Q: The target is the N-terminal cyclin domain of human Cyclin-J: DIHQALRYKELKLPSYKGQSPQLSLRRYFADLIAIVSNRFTLCPSARHLAVYLLDLFMDRYDISIQQLHLVALSCLLLASKFEEKEDSVPKLEQLNSLGCMTNMNLVLTKQNLLHMELLLLETFQWNLC

The starting design is a 63-residue minibinder: PSEEARIKQRMRELAERIDASIERRRRRIEALGGGDPARVARLRHNIRIRQKIARLVRRIANQ

The predicted pose of the binder on its target:
């Protein structure tokens, strides 16, 4: 039956545990970061750093898919602050106006961003050691 | 003090810890005494990245 076939498939591919759903999730958010960074004309370094920061976060924390949108945009903002000239950093209101944010009633507040920036900066620092 | 002020203070403390890590790496370069150029190059690169992070952290904390 289908339940046993799915269980057999999972056991037969031991390196596959967490790969299928997590790979799809990481791919989705990497694509989101790429789309948003293209919209704001961010350099490739900012995009790559944002994805790196998100991957580090996802390796350590397990939160809802909706809340991961807030994290992904925070990663993008922090990366852009690190890699871009000040006038090229997207504004919070521009990010909050994105369709994915309005459709889910998600708002990245200044306080949420600041809290997330601290967390990411501490994590980034740890990984450089 | 507000939660924002507390987070910004933690950021300033983080920047101080980053500065300390830079200083430890400078002393390690000095201890190598011109030896091991590949290691010195990696340490100098890590210092440059850490300097940039510390400046960013302070900028965020002070805005």
């Amino acid at each position: 039956d289908i339940h046993q076939a799915l269980r057999y498939k999972e056991l037969k591919l031991p390196s596959y545990k967490g790969q299928s759903p997590q790979l799809s999730l990481r791919r989705y958010f990497a694509d989101l970061i790429a789309i948003v960074s293209n919209r704001f004309t961010l350099c490739p370094s900012a995009r790559h750093l944002a994805v790196y920061l998100l991957d580090l976060f996802m390796d350590r924390y397990d939160i809802s898919i909706q809340q991961l949108h807030l994290v992904a945009l925070s990663c993008l903002l922090l990366a852009s602050k690190f890699e871009e000239k000040e006038d090229s950093v997207p504004k919070l209101e521009q990010l909050n106006s994105l369709g994915c944010m309005t459709n889910m009633n998600l708002v990245l507040t200044k306080q949420n961003l600041l809290h997330m920036e601290l967390l990411l900066l501490e994590t980034f620092q740890w990984n450089l050691c | 003090p507000s939660e924002e002020a507390r987070i910004k203070q933690r950021m300033r403390e983080l920047a101080e810890r980053i500065d300390a890590s830079i200083e430890r790496r400078r002393r390690r370069i000095e201890a190598l005494g011109g030896g091991d150029p590949a290691r010195v190059a990696r340490l100098r690169h890590n210092i440059r990245i850490r300097q940039k992070i510390a400046r960013l952290v302070r900028r965020i904390a002070n805005q």

How does it sit?

A: All structures and binding changes here come from computation, not measurement. Two binder helices meet the target. On helix 1, I7, M11 and L14 cover a hydrophobic strip formed by target L114, L118 and L121, while binder R10 pairs with target E122. On helix 2, K52, I53 and L56 gather around target F82.

Q: What does mutating the binder with I18→Y + V57→F do?

A: This mutant comes out behind the start in the prediction. On helix 1, I18 has no steady partner, whereas Y18 hydrogen-bonds to the target backbone at W126 and L128. On helix 2, F57 keeps valine's contact with target L121 and adds W126. The pose shifts and binder E4 loses its salt bridge to target K110, so the rings may be too bulky for the original fit.

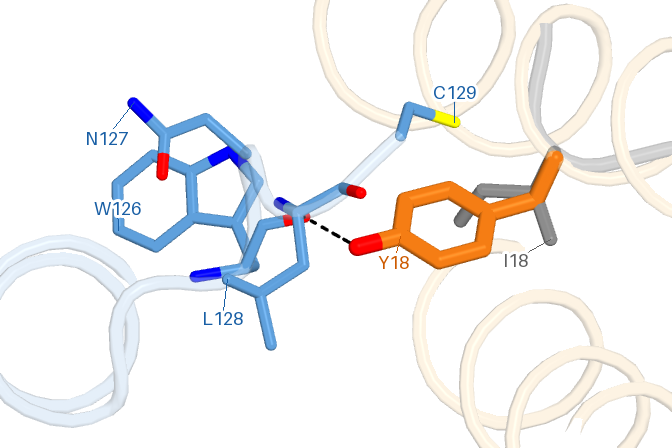
I18→Y near target W126, L128 and C129, with the old binder laid onto the new pose, the old side chain gray, the new one orange and target residues blue. These views use one predicted model apiece and draw its polar contacts as dashes; only those that persist from model to model count as bonds in the text.

Q: What about E3→L + K52→R?

A: Predicted affinity is higher, making this the running best. On helix 1, L3 rests against target Q111, which glutamate only grazed. R52 retains lysine's packing and backbone hydrogen bond with target F82 and adds a salt bridge to neighboring E83. Either gain might outweigh the salt bridges lost by binder E4 and R59.

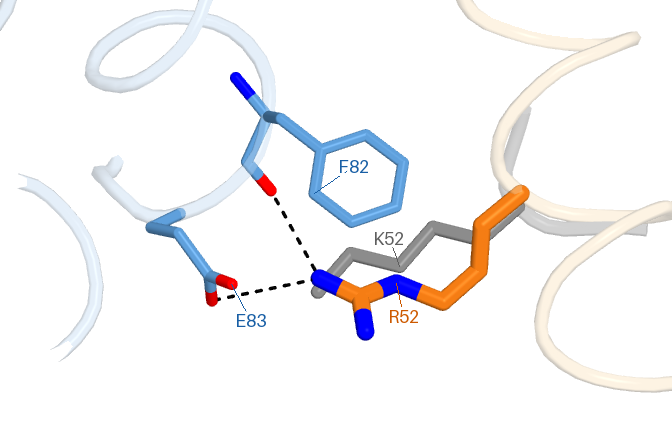
K52→R beside target F82 and E83.

Q: And M11→L + V57→A on top of that?

A: The mutant outperforms the running best in silico and replaces it. Methionine reaches target L114, E117 and L118, but leucine keeps only L118, and alanine nearly lets go of target L121. The contacts do not explain the gain, though alanine's preference for helices over valine's might contribute.

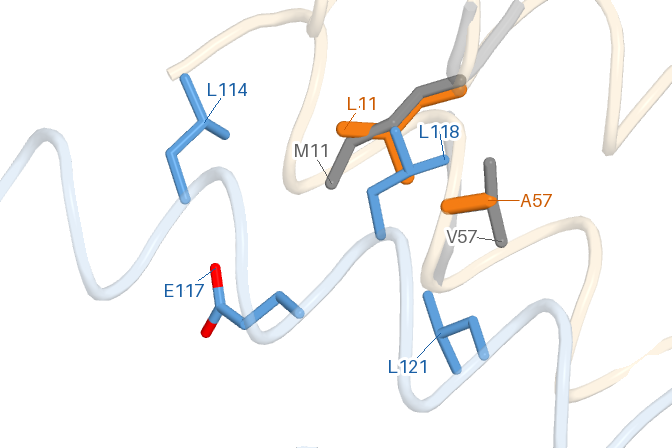
M11→L + V57→A with target L114, E117, L118 and L121.

Q: How does I7→L + A57→V fare?

A: It is predicted to weaken binding. Binder L7 holds target L114 and H115 but loses isoleucine's contact with L118, while valine again meets target L121. Isoleucine's shape may suit the strip better, or valine may carry a cost of its own.

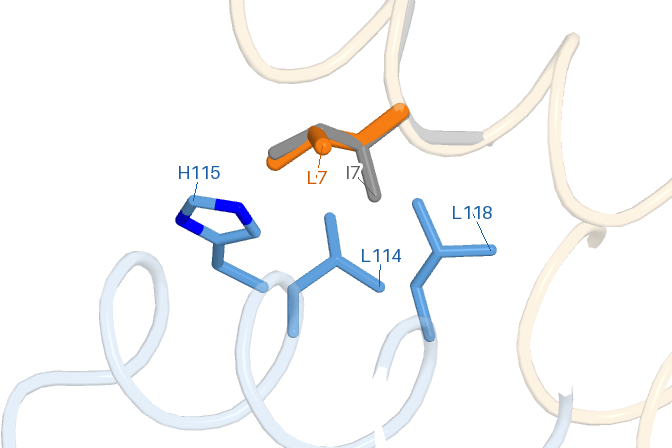
I7→L beside target L114, H115 and L118.

Q: What happens with L3→E + N46→L?

A: The pair is predicted to be neutral and is not kept. Glutamate gives up leucine's contact with target Q111. On helix 2, L46 settles against target C129, which asparagine only brushed, while binder R25 loses its hydrogen bond to that residue's backbone. These effects may cancel, or each may be small.

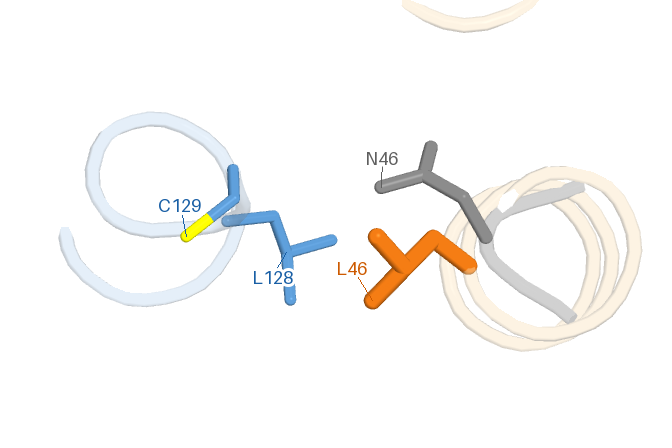
N46→L near target L128 and C129.

Q: And R52→Y + A57→V?

A: This mutant falls far behind in the prediction. No reliable pose emerges, so its contacts cannot be read. Tyrosine cannot reproduce arginine's salt bridge to target E83, a plausible cost, but the simultaneous return of valine prevents blaming it alone.

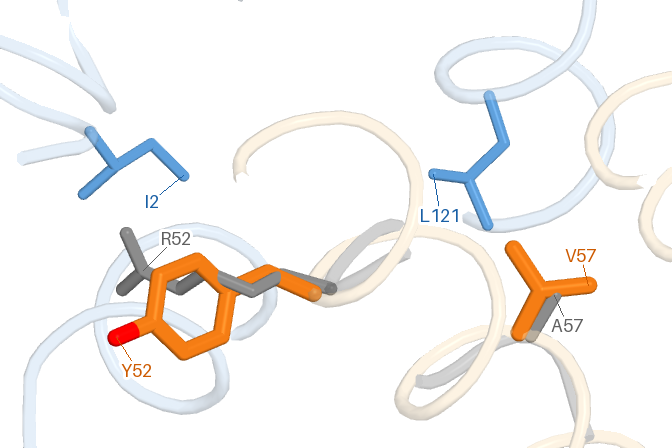
R52→Y + A57→V with target I2 and L121, the old binder overlaid on the new pose.

Q: What does I7→Y + K8→L do?

A: Predicted affinity is about the same, so the running best stands. Tyrosine covers target L114, H115 and L118 as isoleucine does, adding a hydrogen bond to H115. Next to it on helix 1, leucine takes over lysine's contact with target L114. The preserved packing may be why little changes.

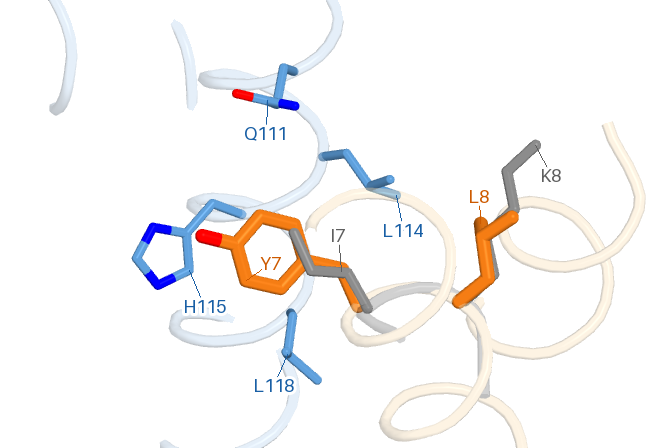
I7→Y + K8→L with target Q111, L114, H115 and L118.

Q: How about R50→N + L56→F?

A: It underperforms in silico. On helix 2, R50 lies against target L128 and hydrogen-bonds to the backbone of C129, and the shorter asparagine loses both interactions. F56 keeps leucine's contacts with target L78, K81 and F82 and adds L121, but binder K8 leaves target L114. Asparagine may be too short, or the ring may crowd the interface.

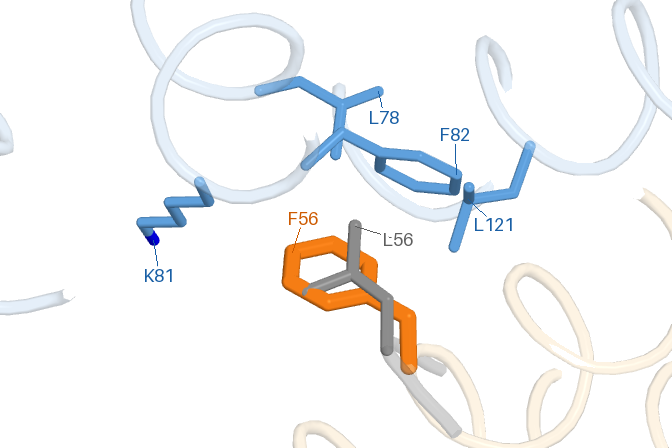
L56→F among target L78, K81, F82 and L121.

Q: What comes of K8→N + L14→T?

A: These mutations are predicted to be deleterious together. Asparagine scarcely reaches target L114, where lysine rested. Threonine gives up leucine's contacts with target L121 and E122 for one with Q125. Both side chains are shorter and offer less hydrocarbon, probably leaving the strip less well covered.

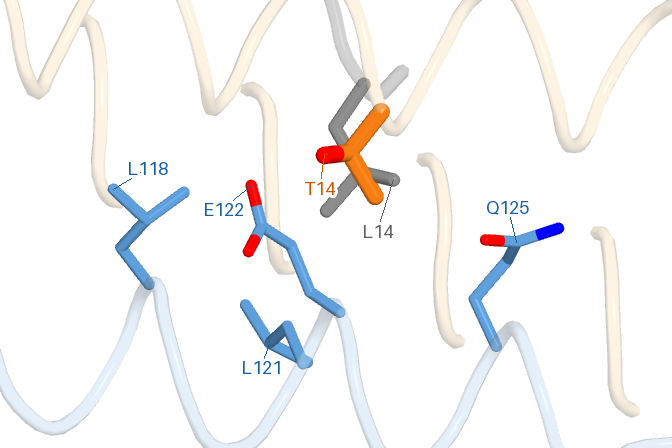
L14→T with target L118, L121, E122 and Q125.

Q: And R50→Q + I60→L?

A: This mutant comes out slightly ahead in the prediction and becomes the running best. Glutamine trades arginine's contacts at target L128 and C129 for a hydrogen bond to Q125, perhaps helped by being longer than asparagine. Near the end of helix 2, L60 meets target E117 just as isoleucine does. Binder L11 also gains target L114, and binder I49 gains target F124. Neither mutation can take sole credit.

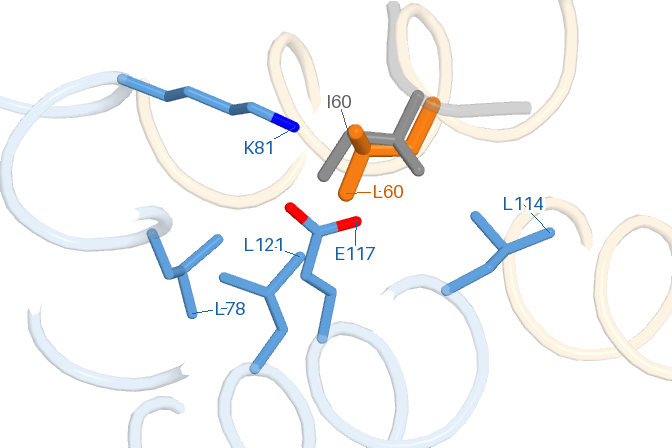
I60→L with target L78, K81, L114, E117 and L121.

Q: What is the effect of E4→Q + I49→F?

A: Predicted affinity is lower. Binder position 4 only skims the target in either form. On helix 2, however, F49 leaves isoleucine's partners, target F124 and L128, for I2, A5 and L6 at the target's N-terminus. Binder Q50 loses its hydrogen bond and R52 its salt bridge, suggesting that the ring draws this helix away from useful contacts.

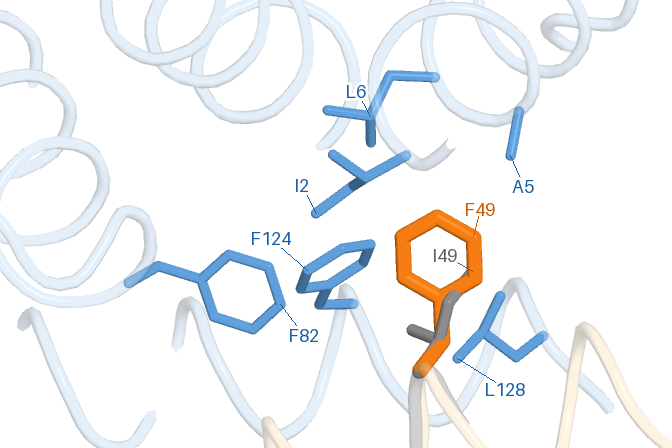
I49→F with target I2, A5, L6, F124 and L128, the old binder overlaid on the new pose.

Q: How does R25→H + R52→K compare?

A: It comes out level in the prediction and is not carried forward. On helix 1, histidine preserves arginine's hydrogen bond to the backbone of target L128 and also touches C129. Lysine stays against target F82 but loses the hydrogen bond there and the salt bridge to E83. New hydrogen bonds from binder S21 and N46 may compensate.

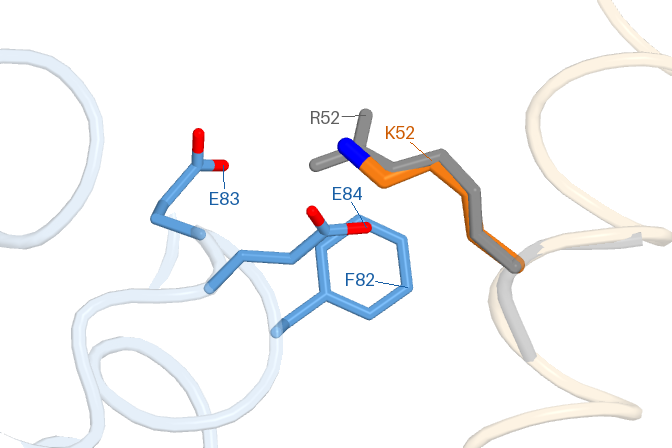
R52→K beside target F82, E83 and E84.

Q: What about I18→T + I49→M?

A: Binding is predicted to be essentially unchanged, and the running best stays. Threonine touches target Q125 as isoleucine does. Methionine retains target F124 but not L128, and binder L56 loses target L121. Those losses appear tolerable here.

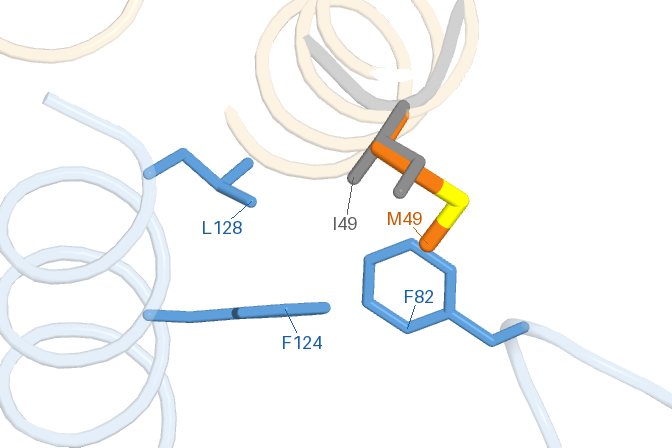
I49→M near target F82, F124 and L128.

Q: And L3→K + I53→H?

A: The mutant underperforms in silico. Lysine swaps leucine's contact with target Q111 for a hydrogen bond to target H3, bringing its positive charge close to target R7. Histidine keeps most of isoleucine's partners and hydrogen-bonds to the backbone of target L121, but loses F82. Charge repulsion or a polar ring in a hydrophobic patch could be responsible.

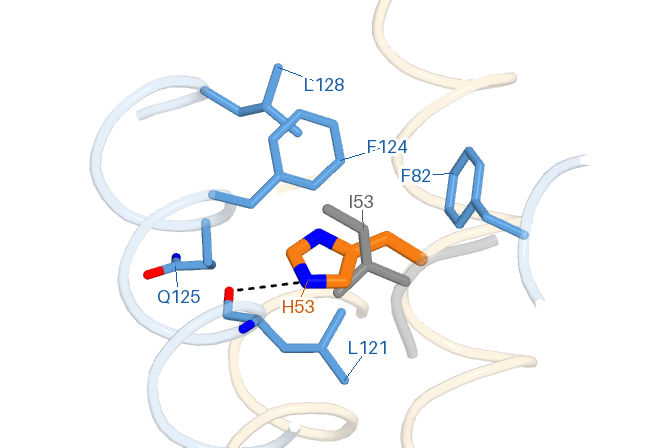
I53→H among target F82, L121, F124 and Q125.

Q: Which design is best overall?

A: The one carrying E3→L + M11→L + R50→Q + K52→R + V57→A + I60→L, which has a confidently modelled interface and comes out far ahead of the start in the prediction: PSLEARIKQRLRELAERIDASIERRRRRIEALGGGDPARVARLRHNIRIQQRIARLARRLANQ

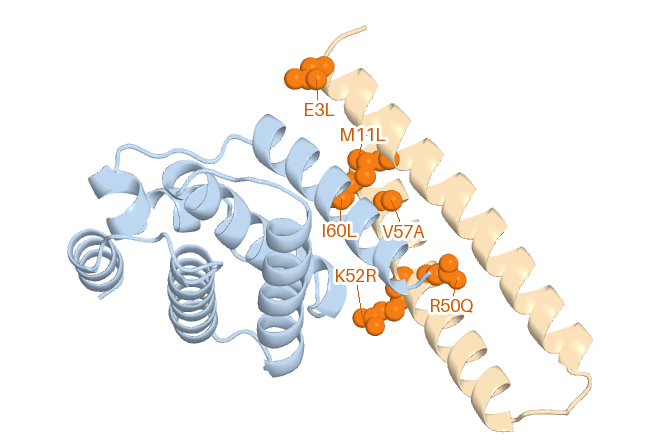
The final complex, with the target pale blue, the binder pale orange and side chains that differ from the start as orange spheres.

Q: What does this target want from a binder?

A: The predictions favor a hydrophobic face with polar edges, though paired mutations make each position's preference an inference. Binder I7, L11 and L14 cover target L114, L118 and L121, while binder I49, I53 and L56 cover the patch around target F82, F124 and L128. Medium-sized aliphatic side chains suit these positions, with tyrosine tolerated at binder position 7, methionine at 49, and a small alanine favored at 57.

At the edges, binder R10 and R17 pair with target E122, binder Q50 hydrogen-bonds to target Q125, and binder R52 pairs with target E83, although lysine can serve there in some settings. On the binder, the predictions argue against aromatic rings at 49, 52, 56 and 57, polar replacements at 14 and 53, and a positive charge at 3.